Tuning a minibinder against a four-helix bundle protein

A tyrosine with two glutamates nearby marks one side of the binding site on this target, a four-helix bundle protein from the Patescibacteria group. The rest of the helical site mixes small nonpolar side chains, aromatic rings and charged residues. The binder has 85 residues and meets it mainly through its second and third helices. All structures and binding outcomes here come from computer prediction, not from measurement.

Target sequence: MIYDVTDPDVYNRAVKALKLVYNLEKQIPNSHFKLRVQLTSAAEGIPAHLAEGFAKRRFVKEWKRFLEIAMGSSDEVITHARVIEILAAHAQYIDKALCQKVIDEYKIISKQINKLRNNWIDYNKK

Starting binder: NKKEKDKKLFKILVSILDEAGEIYQERLKEAPGNPEKRKFLRKLYLSIVKLPIRIFVLYADDDDDDLDEYLPFFFRKVVRALSIS

Each variant is compared with the parent, the best design up to that point. Substitutions are always in the binder.

The first variant is Leu82Phe, in helix 3, where the leucine rests against the target's Glu52. In silico, this substitution should raise affinity. The phenylalanine keeps the same partner, and its broader ring may cover more of the glutamate's nonpolar stem. This variant becomes the parent.

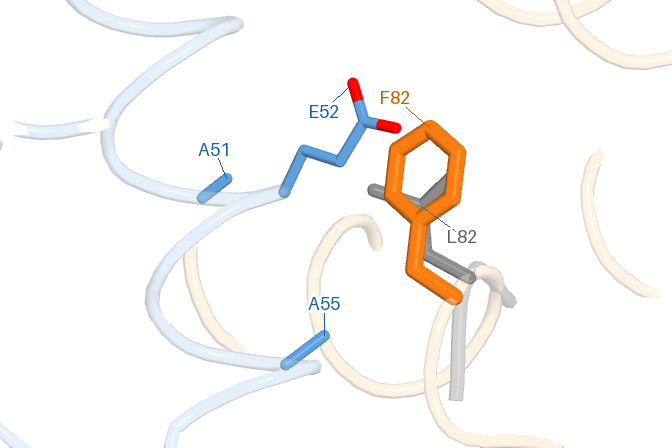
Leu82Phe beside Ala51, Glu52 and Ala55, with the old side chain gray, the new one orange and the target's residues blue. Dashes in these pictures mark polar contacts in a single prediction; the discussion ignores those that don't recur across predictions.

Leu71Lys replaces a helix 3 leucine that lies against the target's Asn12, Val15 and Lys16. The prediction: a worse binder. The complex can no longer be modelled with confidence, so the new contacts are unknown. A positive charge is probably unwelcome between a valine and another lysine.

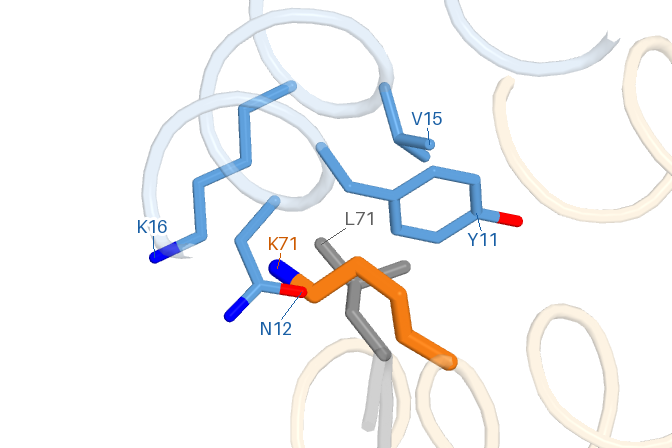
Leu71Lys with the target's Tyr11, Asn12, Val15 and Lys16.

Arg42Asn and Phe75Leu come together. Arg42, in helix 2, leans on the target's Glu52 and forms a salt bridge with it, but also sits near the like charge of Lys56. Phe75, in helix 3, touches the target's Pro8, Tyr11, Ala51 and Phe54. The pair weakens predicted binding, and no reliable pose emerges. Lost charge pairing or a less well filled nonpolar patch could be responsible.

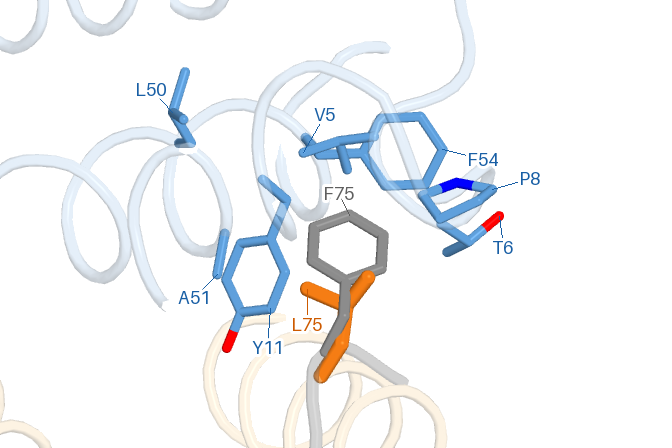
Phe75Leu among target residues including Pro8, Tyr11, Ala51 and Phe54.

Arg54Tyr changes the helix 2 arginine that lies along the target's Tyr22 and forms salt bridges with Glu25 and Glu44. In the model, this mutant looks like a long step backward, and its placement on the target is uncertain. A neutral, rigid ring presumably cannot replace a flexible, positive side chain between acidic partners.

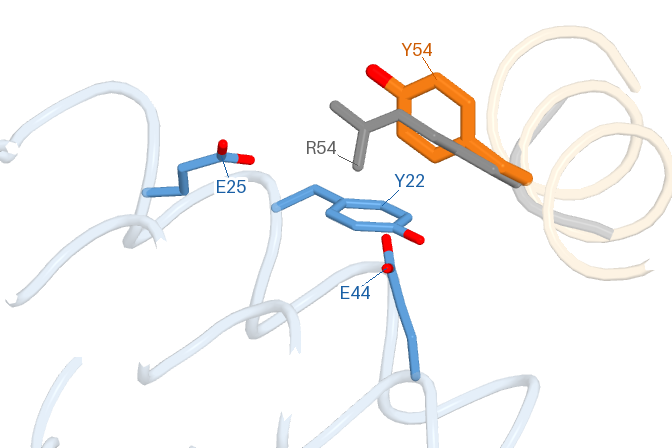
Arg54Tyr with the target's Tyr22, Glu25 and Glu44.

Glu22Lys reverses a charge in the binder's helix 1, at a position with no lasting contact with the target. In silico, it should raise affinity greatly. The lysine makes no steady contact either, but the backbone of binder Ala60 gains a hydrogen bond to the target's Lys19, and binder Arg42 no longer sits close to Lys56. The effect seems indirect, perhaps through the binder's own fold or overall charge. This variant is the new parent.

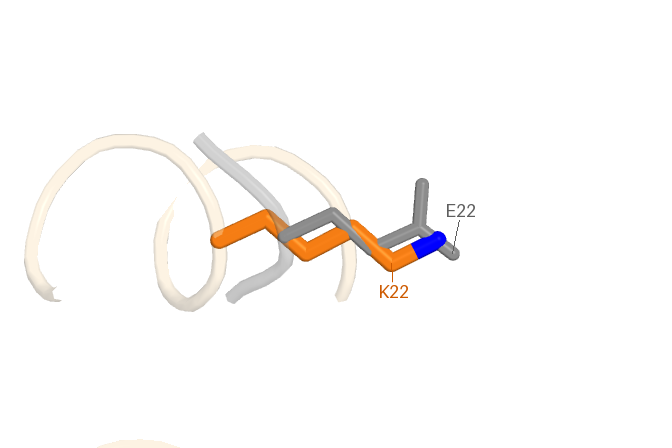
Glu22Lys in the binder, with no target residue near enough to be drawn.

Arg54His with Phe75Val alters both the arginine that reaches the target's Tyr22, Glu25 and Glu44 and the ring beside Pro8, Tyr11, Ala51 and Phe54. The computed result: a much worse binder. No trustworthy pose is found. Histidine is shorter than arginine and mostly neutral, and valine is much smaller than phenylalanine, so either could contribute.

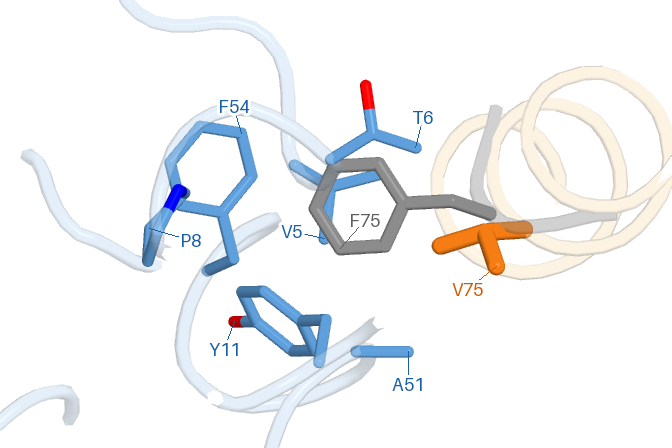
Phe75Val among target residues including Pro8, Tyr11, Ala51 and Phe54.

Ser85Gln changes the binder's last residue, which has no regular partner on the target. The substitution leaves predicted binding about as it is. The glutamine finds no partner either, as might be expected at a loose chain end, and the parent stays.

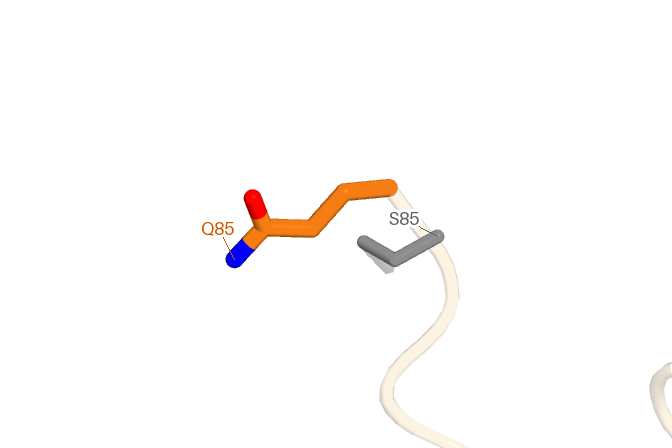
Ser85Gln, with no target residue close enough to appear.

Phe74Met is paired with Ile84Thr. Phe74, in helix 3, only grazes the target's Tyr11, while Ile84, in the tail, has no stable contact. This mutant looks like a wash in the prediction. Methionine grazes the same tyrosine and threonine stays clear of the target, suggesting that both positions are peripheral. Neither substitution is kept.

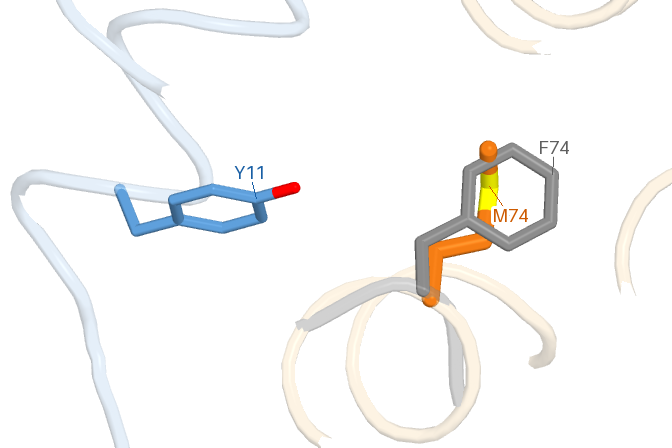
Phe74Met next to the target's Tyr11.

Val79Ala shortens a helix 3 side chain nestled against the target's Ala51, Phe54 and Ala55. In silico, it should lower affinity. The alanine only brushes Ala51 and Ala55 and no longer reaches Phe54. Where the target offers such small side chains, the binder probably has to supply the bulk.

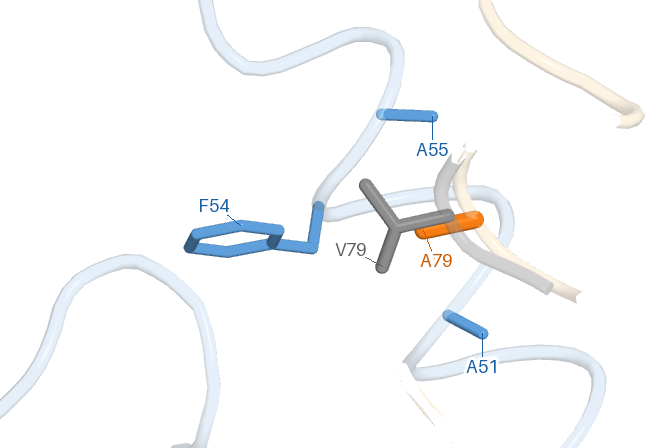
Val79Ala facing the target's Ala51, Phe54 and Ala55.

Asp62Glu lengthens a loop residue that forms a salt bridge with the target's Lys19. The forecast: essentially no change in binding. The glutamate does not hold the bridge, which suggests that this charge pair adds little. The parent keeps its aspartate.

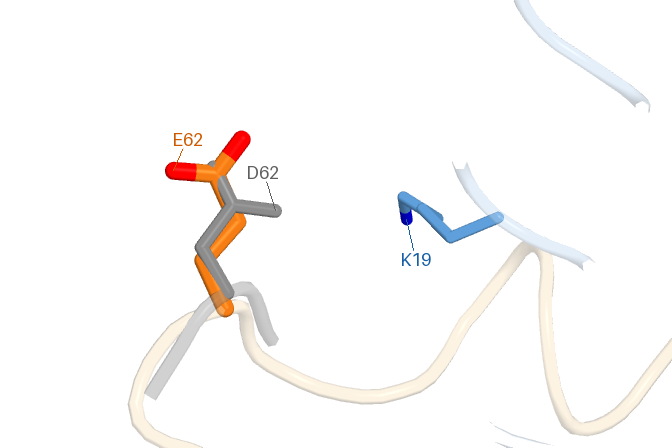
Asp62Glu near the target's Lys19.

Lys50Leu removes a positive charge from helix 2, where the lysine lies against the target's Glu44. It sharply weakens predicted binding. Leucine still touches Glu44, but the hydrogen bond from binder Ala60 to the target's Lys19 disappears. Even without a salt bridge, lysine probably suits this acidic neighborhood better than a purely nonpolar group.

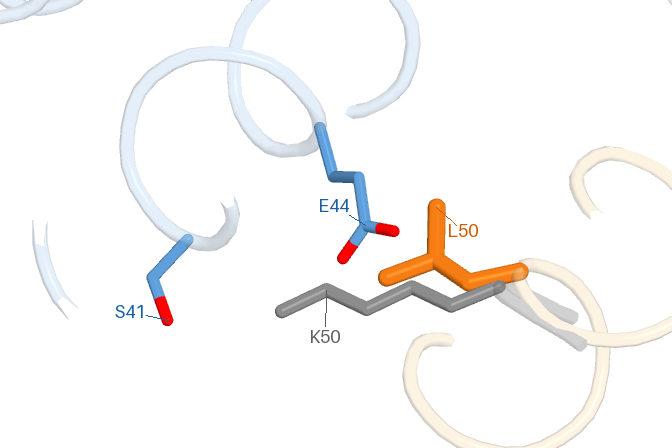
Lys50Leu with the target's Ser41 and Glu44.

Arg54Gln and Asp62Thr replace the arginine that meets the target's Tyr22, Glu25 and Glu44 and the aspartate that pairs with Lys19. As modelled, this mutant looks like a major step backward. Gln54 still lies against Tyr22 but has no salt bridges, and Thr62 makes a backbone hydrogen bond to Lys19, while the one from Ala60 is lost. Elsewhere, binder Ile53 gains contact with Val15, and binder Asp64 gains a backbone hydrogen bond to Lys16 and a salt bridge with Lys19. These gains do not compensate. The lost arginine is the likelier cause, given the earlier variants at both positions, though it is not isolated here.

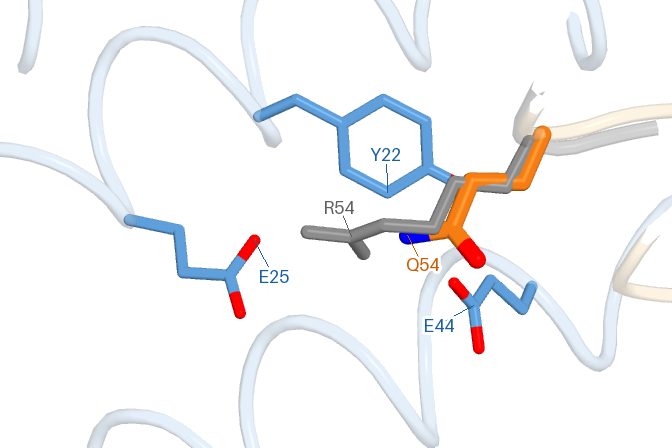
Arg54Gln with the target's Tyr22, Glu25 and Glu44.

Arg42Tyr replaces the arginine that rests on and forms a salt bridge with the target's Glu52. In silico, it should lower affinity substantially. Tyrosine still lies against Glu52 and now hydrogen bonds to it. The lost charge or the long, rigid ring may be to blame, but the contacts do not settle which.

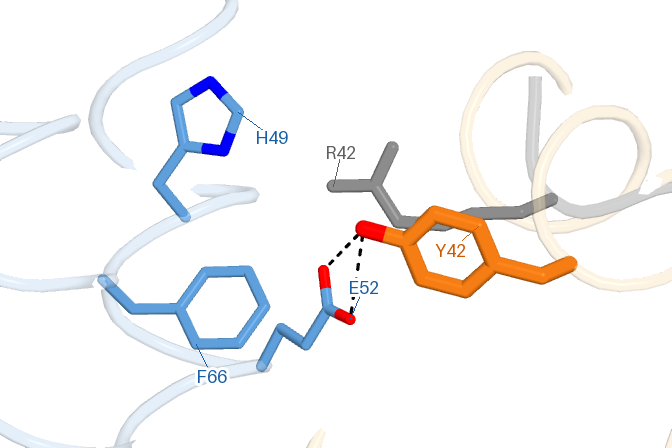
Arg42Tyr with the target's His49, Glu52 and Phe66.

Phe82Gln puts a polar side chain in place of the ring against the target's Glu52. The prediction: a far worse binder. Glutamine still touches Glu52, and binder Ile53 gains contact with Val15. However, binder Ala60 and Asp62 lose their bonds to Lys19, and Leu71 loses contact with Lys16. A large nonpolar group at position 82 may help seat the whole binder.

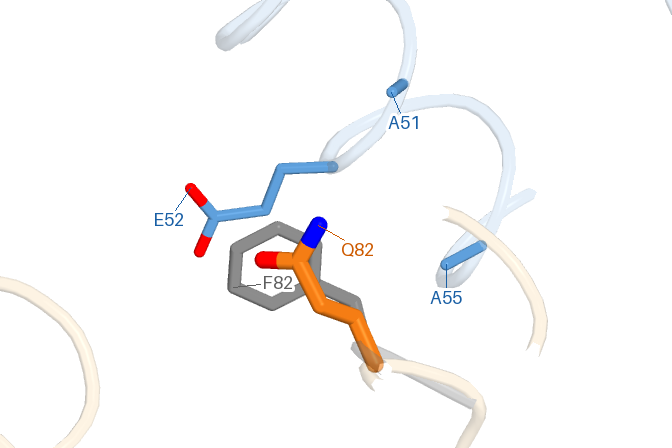
Phe82Gln beside the target's Ala51, Glu52 and Ala55.

Arg42His comes with Leu67Phe. The arginine is paired with the target's Glu52, and the leucine, in helix 3, rests on Lys16. Together they strengthen predicted binding. His42 lies against Glu52 and hydrogen bonds to it, Phe67 stays against Lys16, and the salt bridge from binder Asp62 to Lys19 is lost. The compact histidine may fit better than tyrosine did, or phenylalanine may cover more of the lysine's stem, but neither can be credited alone. Both pass into the new parent.

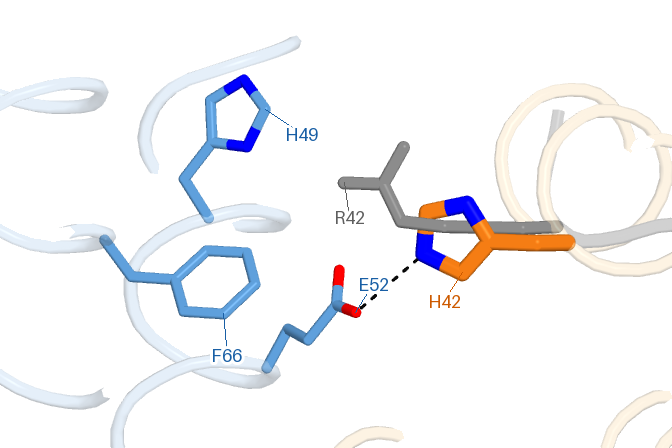
Arg42His with the target's His49, Glu52 and Phe66.

Val79Ala is now tried on this parent, where the valine again meets the target's Ala51, Phe54 and Ala55. The modelled mutant looks like a large step backward. Alanine keeps only Ala51, and binder Ala60 loses its hydrogen bond to Lys19. Seeing a loss in two different parents supports the idea that valine fills space that alanine cannot.

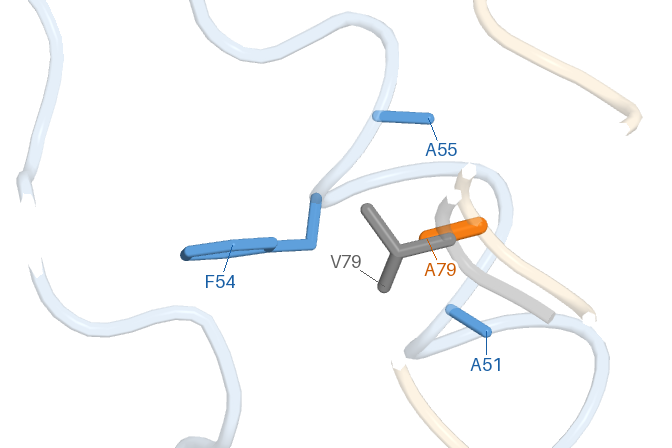
Val79Ala in the newer parent, with the target's Ala51, Phe54 and Ala55.

Val78Ile adds one carbon to a helix 3 residue that touches the target's Ala51. In silico, it should lower affinity considerably. Isoleucine touches the same alanine, so the contacts do not explain the drop, though crowding is a possibility.

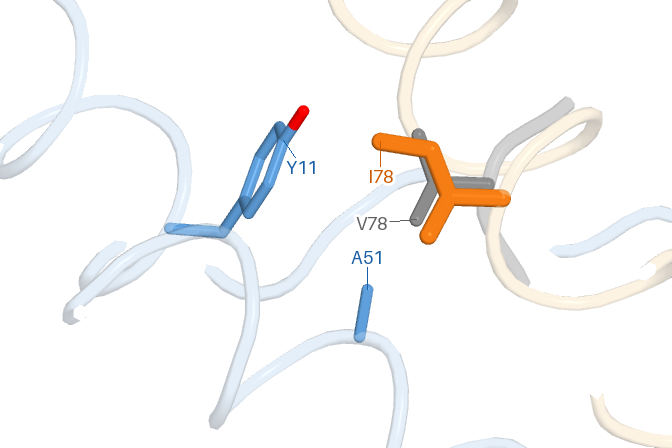
Val78Ile near the target's Tyr11 and Ala51.

The best design overall therefore carries Glu22Lys, Arg42His, Leu67Phe and Leu82Phe. It is predicted to bind far better than the starting binder, and its interface is modelled with confidence.

Final binder: NKKEKDKKLFKILVSILDEAGKIYQERLKEAPGNPEKRKFLHKLYLSIVKLPIRIFVLYADDDDDDFDEYLPFFFRKVVRAFSIS

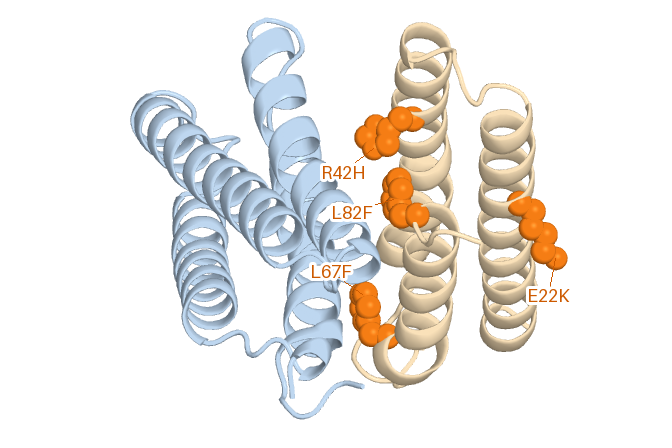
The final complex, with the target pale blue, the binder pale orange and the side chains that differ from the start shown as orange spheres.

Against this target, the predictions favor positive side chains facing the acidic patch: binder Arg54 at the target's Tyr22, Glu25 and Glu44, and binder Lys50 at Glu44. Every variant that removes either charge fares far worse. Binder Val57 and Leu58 also lie against Tyr22, but are untested.

Along binder helix 3, the predictions favor nonpolar side chains of the right size: Leu71 at the target's Val15 and Lys16, Val78 at Ala51, Val79 at Ala51, Phe54 and Ala55, and Phe82 at Glu52. Phe75 is also best retained, although it is only ever replaced alongside another substitution. Binder His42 at Glu52 and Phe67 at Lys16 are favored as a pair. Away from the interface, lysine is strongly preferred to glutamate at binder position 22, while the tail and the salt bridge from position 62 seem to matter little.

The computed results argue against lysine at binder position 71, tyrosine at 42 and glutamine at 82, and against enlarging Val78 or shrinking Val79.